The target is an IMS import disulfide relay-system CHCH-CHCH-like Cx9C domain-containing protein from Dimargaritaceae.

Target sequence: MDGTLDEVTKHCGLQLRLYTDCIDTNKDTWQQTCLQQRQALTRCSETHVTLLKLVKEQCADVIKSYDQCVQTHSTNPEECVNALKALYDCTQRVAQDQPPKSVPPADS

Starting binder sequence: KKKEILEMLIEELKKIPGLSDEDIDFFKEEVEEAEEKGESLDKHIAAAVIMLDGGPGFAKIILEWMREERRRRRR

Backbone model:
Amino acid sequence: MDGTLDEVTKHCGLQLRLYTDCIDTNKDTWQQTCLQQRQALTRCSETHVTLLKLVKEQCADVIKSYDQCVQTHSTNPEECVNALKALYDCTQRVAQDQPPKSVPPADS
Amino acid sequence: KKKEILEMLIEELKKIPGLSDEDIDFFKEEVEEAEEKGESLDKHIAAAVIMLDGGPGFAKIILEWMREERRRRRR
């Protein structure tokens, strides 16, 4: 399908507008003041964009490993290159293994 | 105004561990390209939000998906 992120704009336009309106109204404090709107947009995106949901579910361990690595080895990024490769390999495998849900027998 | 919001979000993206200057420059290029074409910036705002909430690994994933989309677009 055409870009995964385009699905967010199709399904989460209200959450996008609420977030951007909140930022426009609260430009000095937006990082904290608009957190609920930010989280609502993220939840909507994960609900309606299947690939985001699947990656978060099926690649959680490699994501966590990479996150911990870059926090621990911020001055030595080569320590994290293998963790980054594992991250990309997992997300590519999930994307390639995500059929359009024609798992039932294809008699029709 | 959406451009201004994205500039504010980009400053927050710079704080994510593991994101390189090249990653940030790439995202800025995508925003500028969309603006030049008169396209909506909603997708870029959504991408930035997902990266900020998801942390370093998720940010790398989103940027890789955007790079793949750009490669397909430019064929």
């Amino acid at each position: 399908m055409d870009g995964t992120l385009d699905e967010v704009t199709k399904h989460c336009g209200l959450q996008l507008r609420l977030y951007t309106d909140c930022i426009d109204t609260n430009k000095d404090t937006w990082q904290q003041t608009c957190l609920q709107q930010r989280q609502a947009l993220t939840r909507c995106s994960e609900t309606h964009v299947t690939l985001l949901k699947l990656v978060k579910e099926q690649c959680a361990d490699v994501i966590k490993s990479y996150d911990q690595c870059v926090q621990t080895h911020s001055t030595n990024p080569e320590e994290c290159v293998n963790a980054l490769k594992a991250l990309y390999d997992c997300t590519q495998r999930v994307a390639q293994d995500q059929p359009p849900k024609s798992v039932p027998p294809a008699d029709s | 105004k959406k451009k201004e919001i994205l500039e504010m979000l980009i400053e927050e993206l710079k704080k994510i561990p593991g994101l390189s200057d090249e990653d940030i420059d790439f995202f800025k290029e995508e925003v500028e390209e969309a603006e030049e074409k008169g396209e909506s910036l909603d997708k870029h705002i959504a991408a930035a939000v997902i990266m900020l909430d998801g942390g370093p690994g998720f940010a790398k994933i989103i940027l890789e998906w955007m790079r793949e989309e750009r490669r397909r677009r430019r064929r």

All structures and changes in binding described here are computational predictions, and none has been confirmed by measurement.

In the binder's fourth helix, K60 lies against target Y66, L84 and Y88. What does the replacement K60Q do?

Prediction: Binding is expected to stay about level, so the starting design remains the parent, the best design so far. Q60 keeps these neighbors and forms hydrogen bonds with both tyrosines. The new bonds may only repay the cost of taking those polar groups out of water.

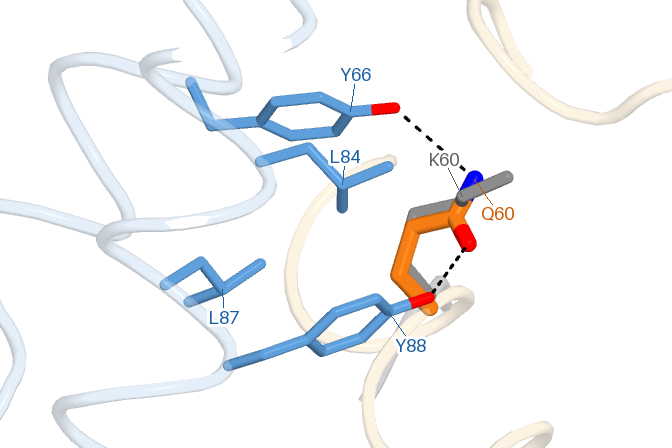
K60Q beside target Y66, L84, L87 and Y88, with the old side chain in gray, the new one in orange and target residues in blue. Here and below, any dashes link polar atoms that lie close in one sampled model; the description keeps to bonds found in a majority of the models.

Binder L52, in the third helix, only grazes target R38. How does a candidate with L52I fare?

Prediction: No real change is expected, and the parent stays. Isoleucine meets R38 just as lightly, so the different branching probably matters little. Elsewhere, binder M66 loses contact with target L5, and binder E69 is no longer near the like-charged target D6.

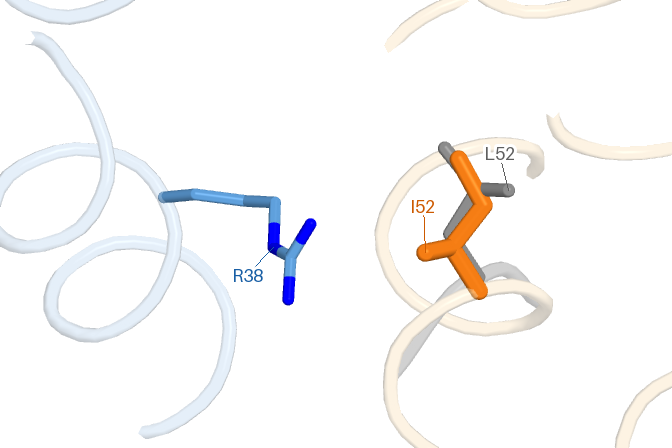
L52I with target R38.

Binder G54, also in the third helix, has no side chain and makes only faint contact with target D67. What follows from G54L?

Prediction: The replacement is expected to help, and this candidate becomes the parent. L54 rests against target T42 and E46, although binder P56 loses target Y66. Leucine probably covers surface that glycine left open, and it is also the better helix former.

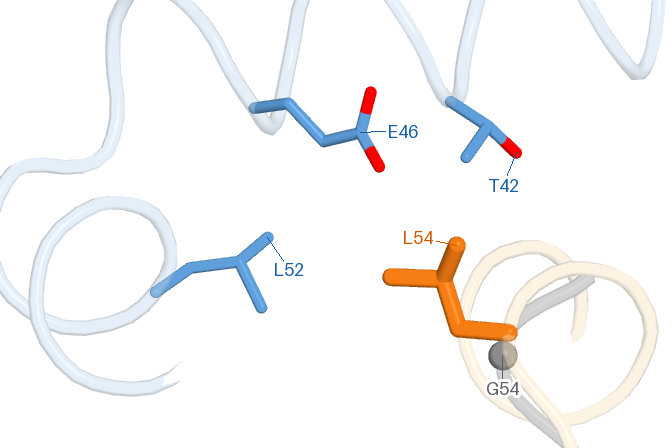
G54L among target T42, E46 and L52.

Nearby, binder V49 sits against target Y19, R38 and L41. What happens when V49A shortens it?

Prediction: This is expected to help, and A49 is carried forward. Alanine retains only Y19, but binder L52 now meets target R38 more fully, binder D53 reaches target Q39, and binder M8 reaches target K27. Binder D42 gives up target T9. A smaller side chain may let the helix settle more comfortably against the target.

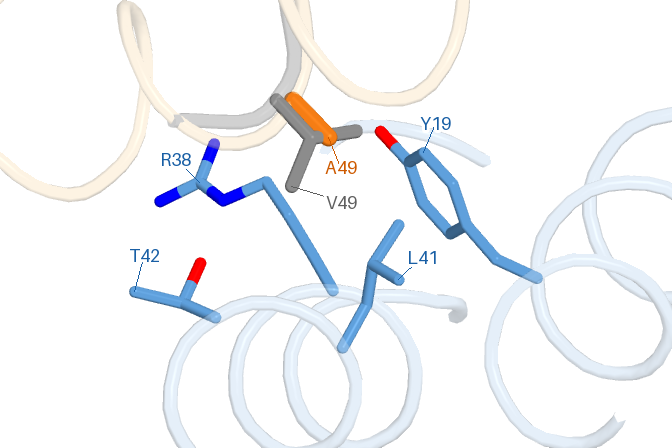
V49A with target Y19, R38, L41 and T42.

Binder D53 touches target R38, Q39 and T42, forming salt bridges with target R38 and R43 and a hydrogen bond with T42. How does D53H compare?

Prediction: Histidine is expected to help, and it joins the parent. H53 hydrogen-bonds to R38 and still lies against R38, Q39 and T42, while the salt bridges disappear. Exposed charge pairs often contribute little, and a side chain with more reach than aspartate may fit this polar patch better.

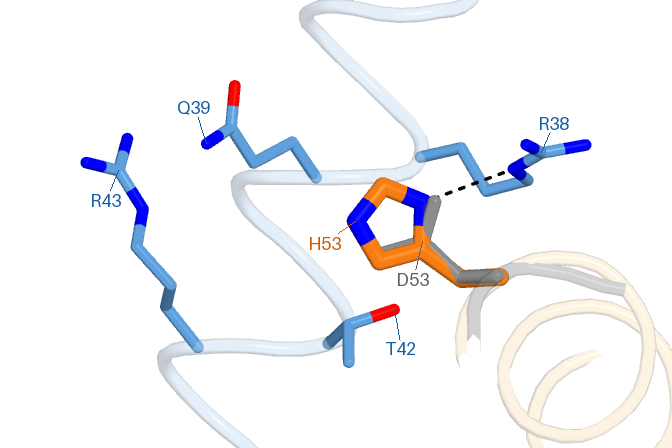
D53H beside target R38, Q39, T42 and R43.

With binder H53 now hydrogen-bonded to target R38 and touching Q39 and T42, what is the effect of H53E?

Prediction: The replacement is expected to be about neutral, so H53 stays. Glutamate keeps the same neighbors and forms a salt bridge with R38, and binder K1 pairs with target D21. Since glutamate and histidine both extend farther than aspartate, reach may count for more here than charge.

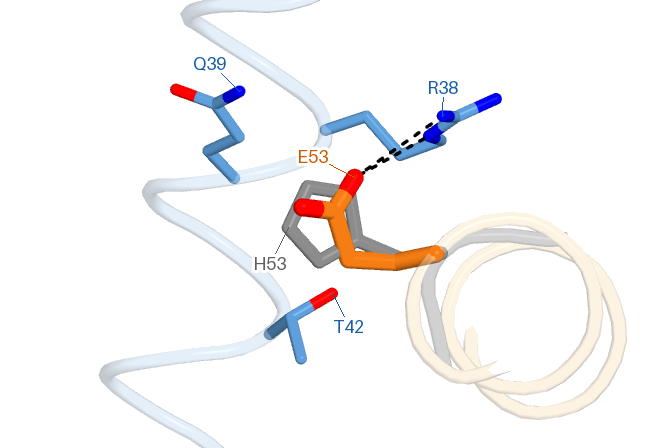
H53E with target R38, Q39 and T42.

Binder K1, at the start of the chain, has no lasting contact with the target, while binder F58 in the fourth helix lies against target L52, V55, K56 and I63. What do K1S and F58M do together?

Prediction: The pair is expected to help, and both enter the parent. S1 brushes target D24, and M58 keeps V55 and I63. Binder L54 gains target K56, and binder P56 recovers target Y66. Flexible methionine may leave its neighbors room to settle, but the gain cannot be assigned to either replacement alone.

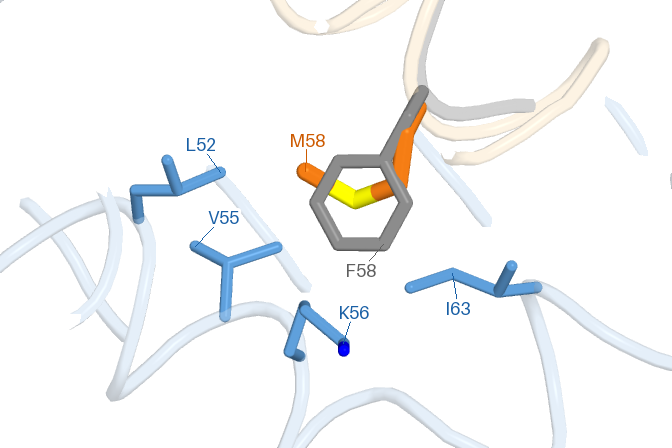
F58M among target L52, V55, K56 and I63.

In the first helix, binder E4 forms a salt bridge with target K27. In the fourth, binder E69 skims target M1, D2, G3 and T4. What comes of combining E4D and E69Q?

Prediction: Little difference is expected, and neither is kept. Both new side chains lack a persistent target contact. The salt bridge may be worth little, or its loss may be offset by removing a negative charge near target D2.

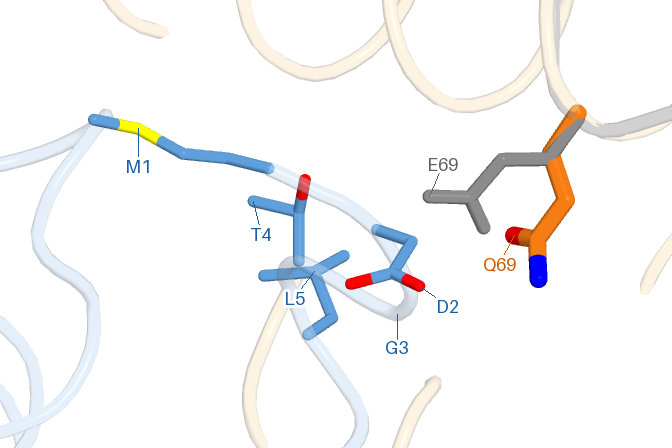
E69Q near target M1, D2, G3, T4 and L5.

Binder I50, in the third helix, contacts target S45 and L52. What if I50V trims it by one carbon?

Prediction: The candidate is expected to match the parent, which keeps I50. Valine leans against target T42 instead, and binder W65 gains target V55. The exchanged contacts seem to be of similar value.

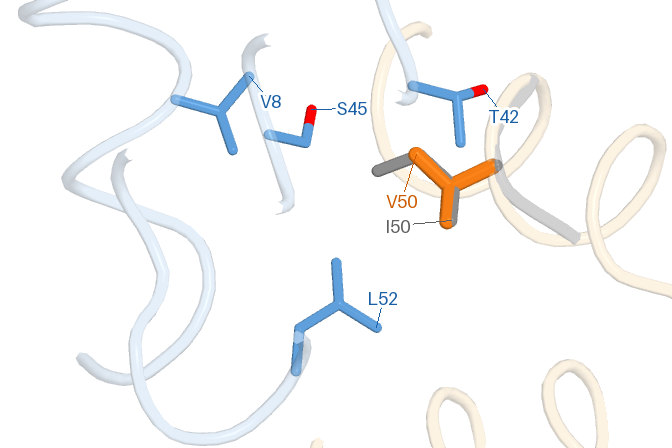
I50V with target V8, T42, S45 and L52.

In the same helix, binder H44 makes no consistent target contact, and binder A47 just reaches target L5. How does a candidate carrying H44F and A47L compare?

Prediction: These replacements are expected to hurt, and both are dropped. F44 still finds no partner on the target. L47 presses against target L5, as do binder W65 and E69, and binder A46 gains target L41. The added contacts do not explain the setback. Either larger side chain could disturb the binder's own fold, and their effects cannot be separated.

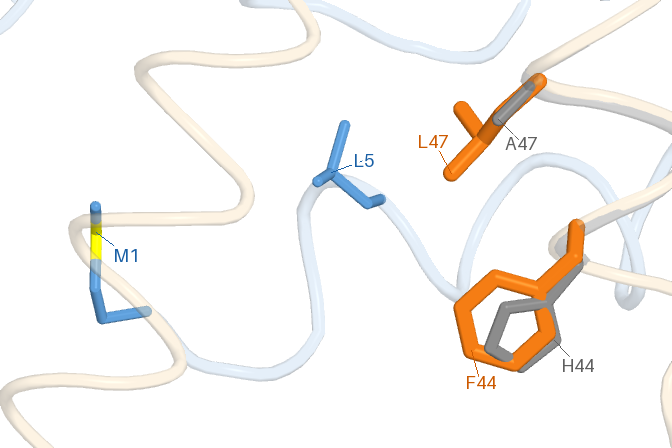
A47L and H44F, with target M1 and L5.

Binder L54 currently rests against target T42 and K56. What does the isomer swap L54I bring?

Prediction: Isoleucine is expected to hurt, so leucine stays. I54 makes only glancing contact with target T42, E46 and L52. Binder P56 loses target Y66, while binder A47 gains target L5. Isoleucine branches closer to the backbone, which probably makes it harder to reach the surface that leucine covers.

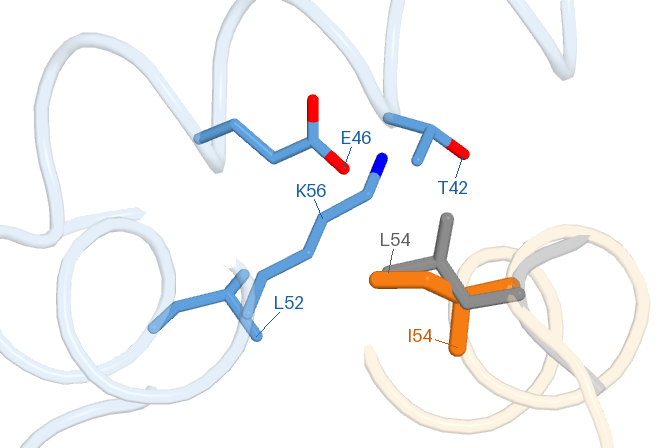
L54I among target T42, E46, L52 and K56.

Binder D42, early in the third helix, lies against target L16. What is the result of D42A?

Prediction: Binding is expected to be much the same, and the parent is unchanged. Alanine only brushes target T9 and L16. Aspartate had no salt bridge or hydrogen bond to the target, so there was probably little to lose.

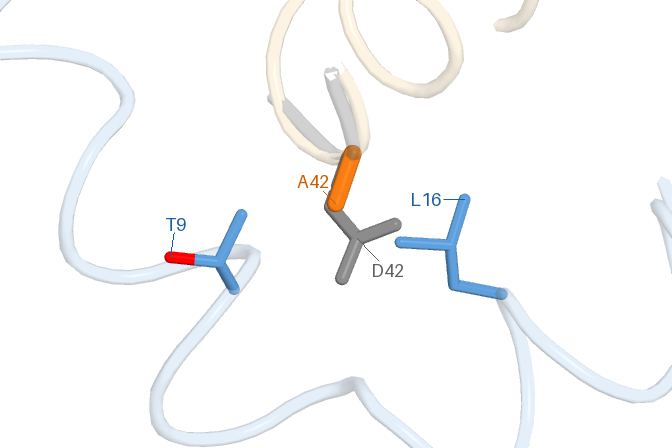
D42A with target T9 and L16.

Binder A49 touches target Y19. What happens when A49F places an aromatic ring there?

Prediction: This is expected to hurt badly, and alanine is retained. F49 contacts target Y19, R38, L41 and T42, and binder H53 gains a hydrogen bond to Y19. However, the binder's first helix suffers: M8 and E12 lose target W30, L9 loses target Y19, and E4 comes close to the like-charged target D24. The ring probably acts as a wedge that displaces this helix. Together with alanine's advantage over valine, this suggests that the site has little room.

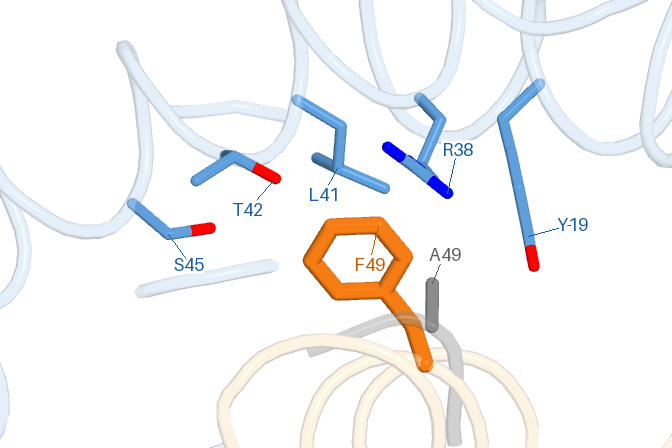
A49F with target Y19, R38, L41, T42 and S45.

Binder M8, in the first helix, contacts target I23, K27 and W30, and binder I45, in the third, contacts target L16 and T20. How do the polar replacements M8E and I45T fare together?

Prediction: No clear shift is expected, and the parent stands. E8 keeps only W30, and T45 only L16. Meanwhile, binder A47 and M66 gain target L5, and binder I50 gains target V8. These contacts may make up for the lost hydrophobic coverage, although neither replacement is seen on its own.

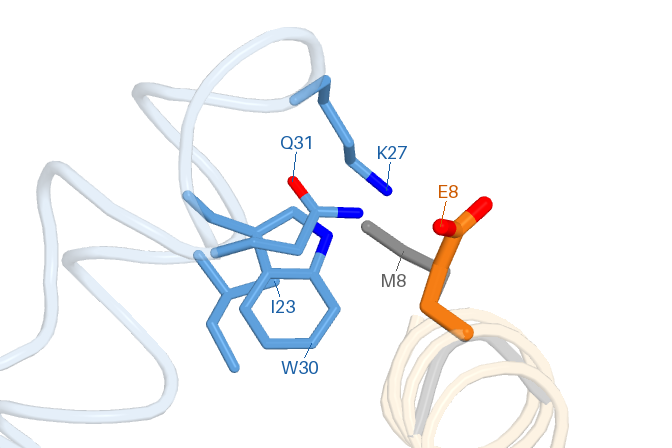
M8E beside target I23, K27, W30 and Q31.

In the fourth helix, binder M66 touches target M1. What does M66W do?

Prediction: Tryptophan is expected to hurt, and M66 remains. W66 holds no stable contact with the target, though binder W65 gains target V55. The large, rigid ring may be unable to fit where a flexible methionine can, leaving its hydrophobic surface unused at the interface.

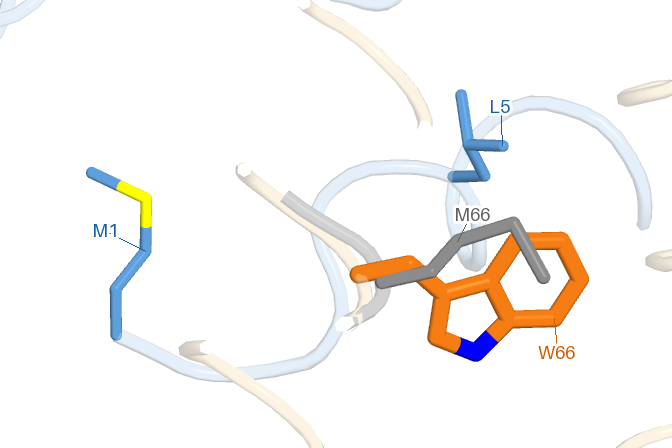
M66W near target M1 and L5.

Binder M58 lies against target V55 and I63. Where does M58Y leave the design?

Prediction: It is expected to finish about even with the parent, so methionine stays. Y58 contacts target L52, K56 and I63. Binder L54 loses target K56, while binder W65 gains target V55 and binder M66 gains target L5. The site evidently has space for a ring, which cautions against reading the earlier K1S and F58M result as a dislike of aromatic side chains.

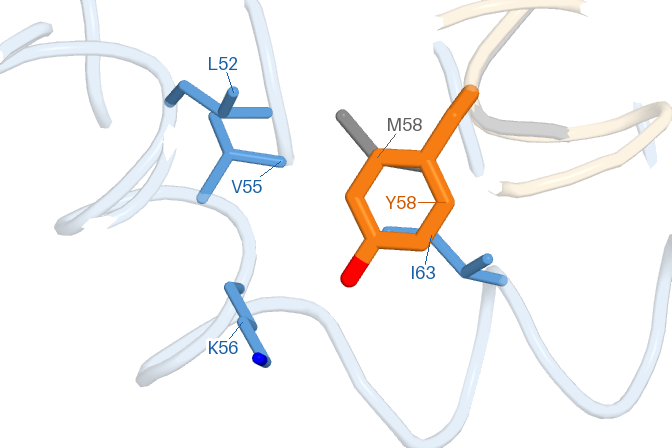
M58Y among target L52, V55, K56 and I63.

Binder L52 now sits more firmly against target R38 than it did at the start. What does L52I do in this parent?

Prediction: Once again the expected effect is negligible, and leucine is kept. I52 preserves the R38 contact. Unlike position 54, this position seems indifferent to where the side chain branches.

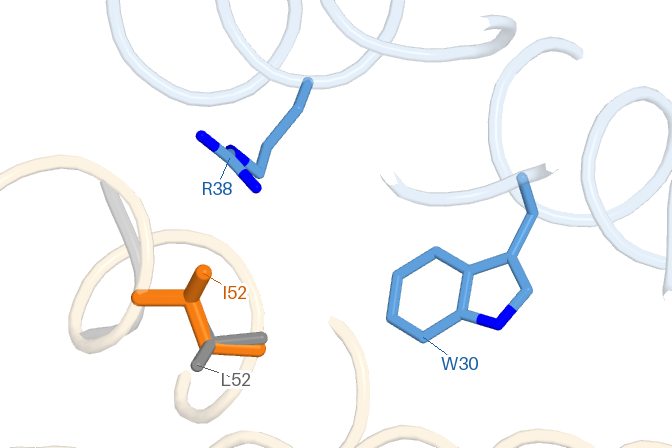
L52I with target W30 and R38.

Binder L9, in the first helix, contacts target Y19 and W30, while binder H53 hydrogen-bonds to target R38 and touches Q39 and T42. What is the outcome of L9W with H53D?

Prediction: The combination is expected to hurt severely and is not carried forward. W9 adds target I23 to its neighbors. D53 forms a salt bridge with R38 and a hydrogen bond with T42, but loses Q39. Binder E4 loses its salt bridge to target K27, and binder M8 loses target I23 and K27. Tryptophan may crowd the first helix out of place, and aspartate already trailed histidine in an earlier parent, so both could contribute.

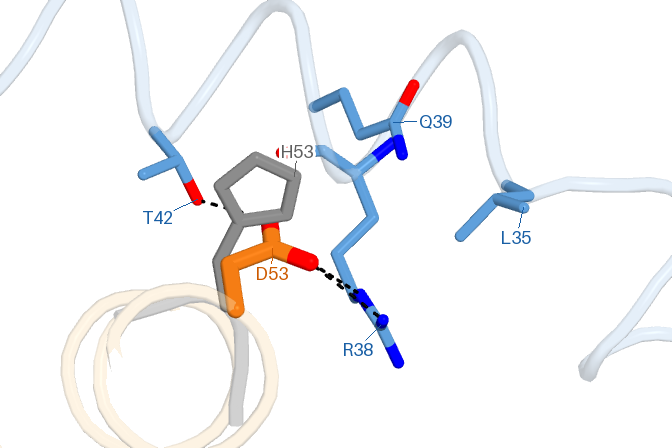
H53D with target L35, R38, Q39 and T42.

The best design overall carries K1S, V49A, D53H, G54L and F58M. It is predicted to bind far better than the starting design, and its interface is modelled with confidence.

Final binder sequence: SKKEILEMLIEELKKIPGLSDEDIDFFKEEVEEAEEKGESLDKHIAAAAIMLHLGPGMAKIILEWMREERRRRRR

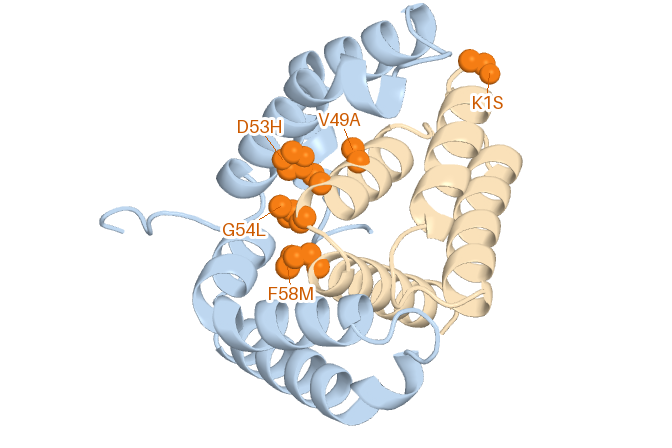
The whole final complex, with the target in pale blue, the binder in pale orange and side chains that differ from the start as orange spheres.

For this target, the predictions favor a broad, largely hydrophobic interface spread over three binder helices. In the first, binder I5, M8, L9 and E12 cover the target surface formed by Y19, T20, I23, W30 and Q31. In the fourth, binder P56, M58, I61 and W65 cover target L51, L52, V55, I63, Y66, V70, L87 and T91, while the backbone of binder G57 hydrogen-bonds to target D67. Several of these binder residues are never varied, so their importance is inferred from contacts alone.

The clearest preferences lie in the binder's third helix. Position 49 favors a small alanine facing target Y19. Position 53 favors histidine or glutamate, polar side chains with enough reach to lie along target R38, Q39 and T42. Position 54 favors leucine over glycine or isoleucine, against target T42 and K56. Binder position 58 accepts methionine or tyrosine, and positions 42, 50, 52 and 60 tolerate the modest changes tried.

The predictions disfavor phenylalanine at binder position 49, tryptophan at 66, and the pairs H44F with A47L and L9W with H53D. An extra hydrogen bond or salt bridge does not reliably improve predicted binding, and a larger side chain is a poor bargain when its new contacts come at the expense of the first helix.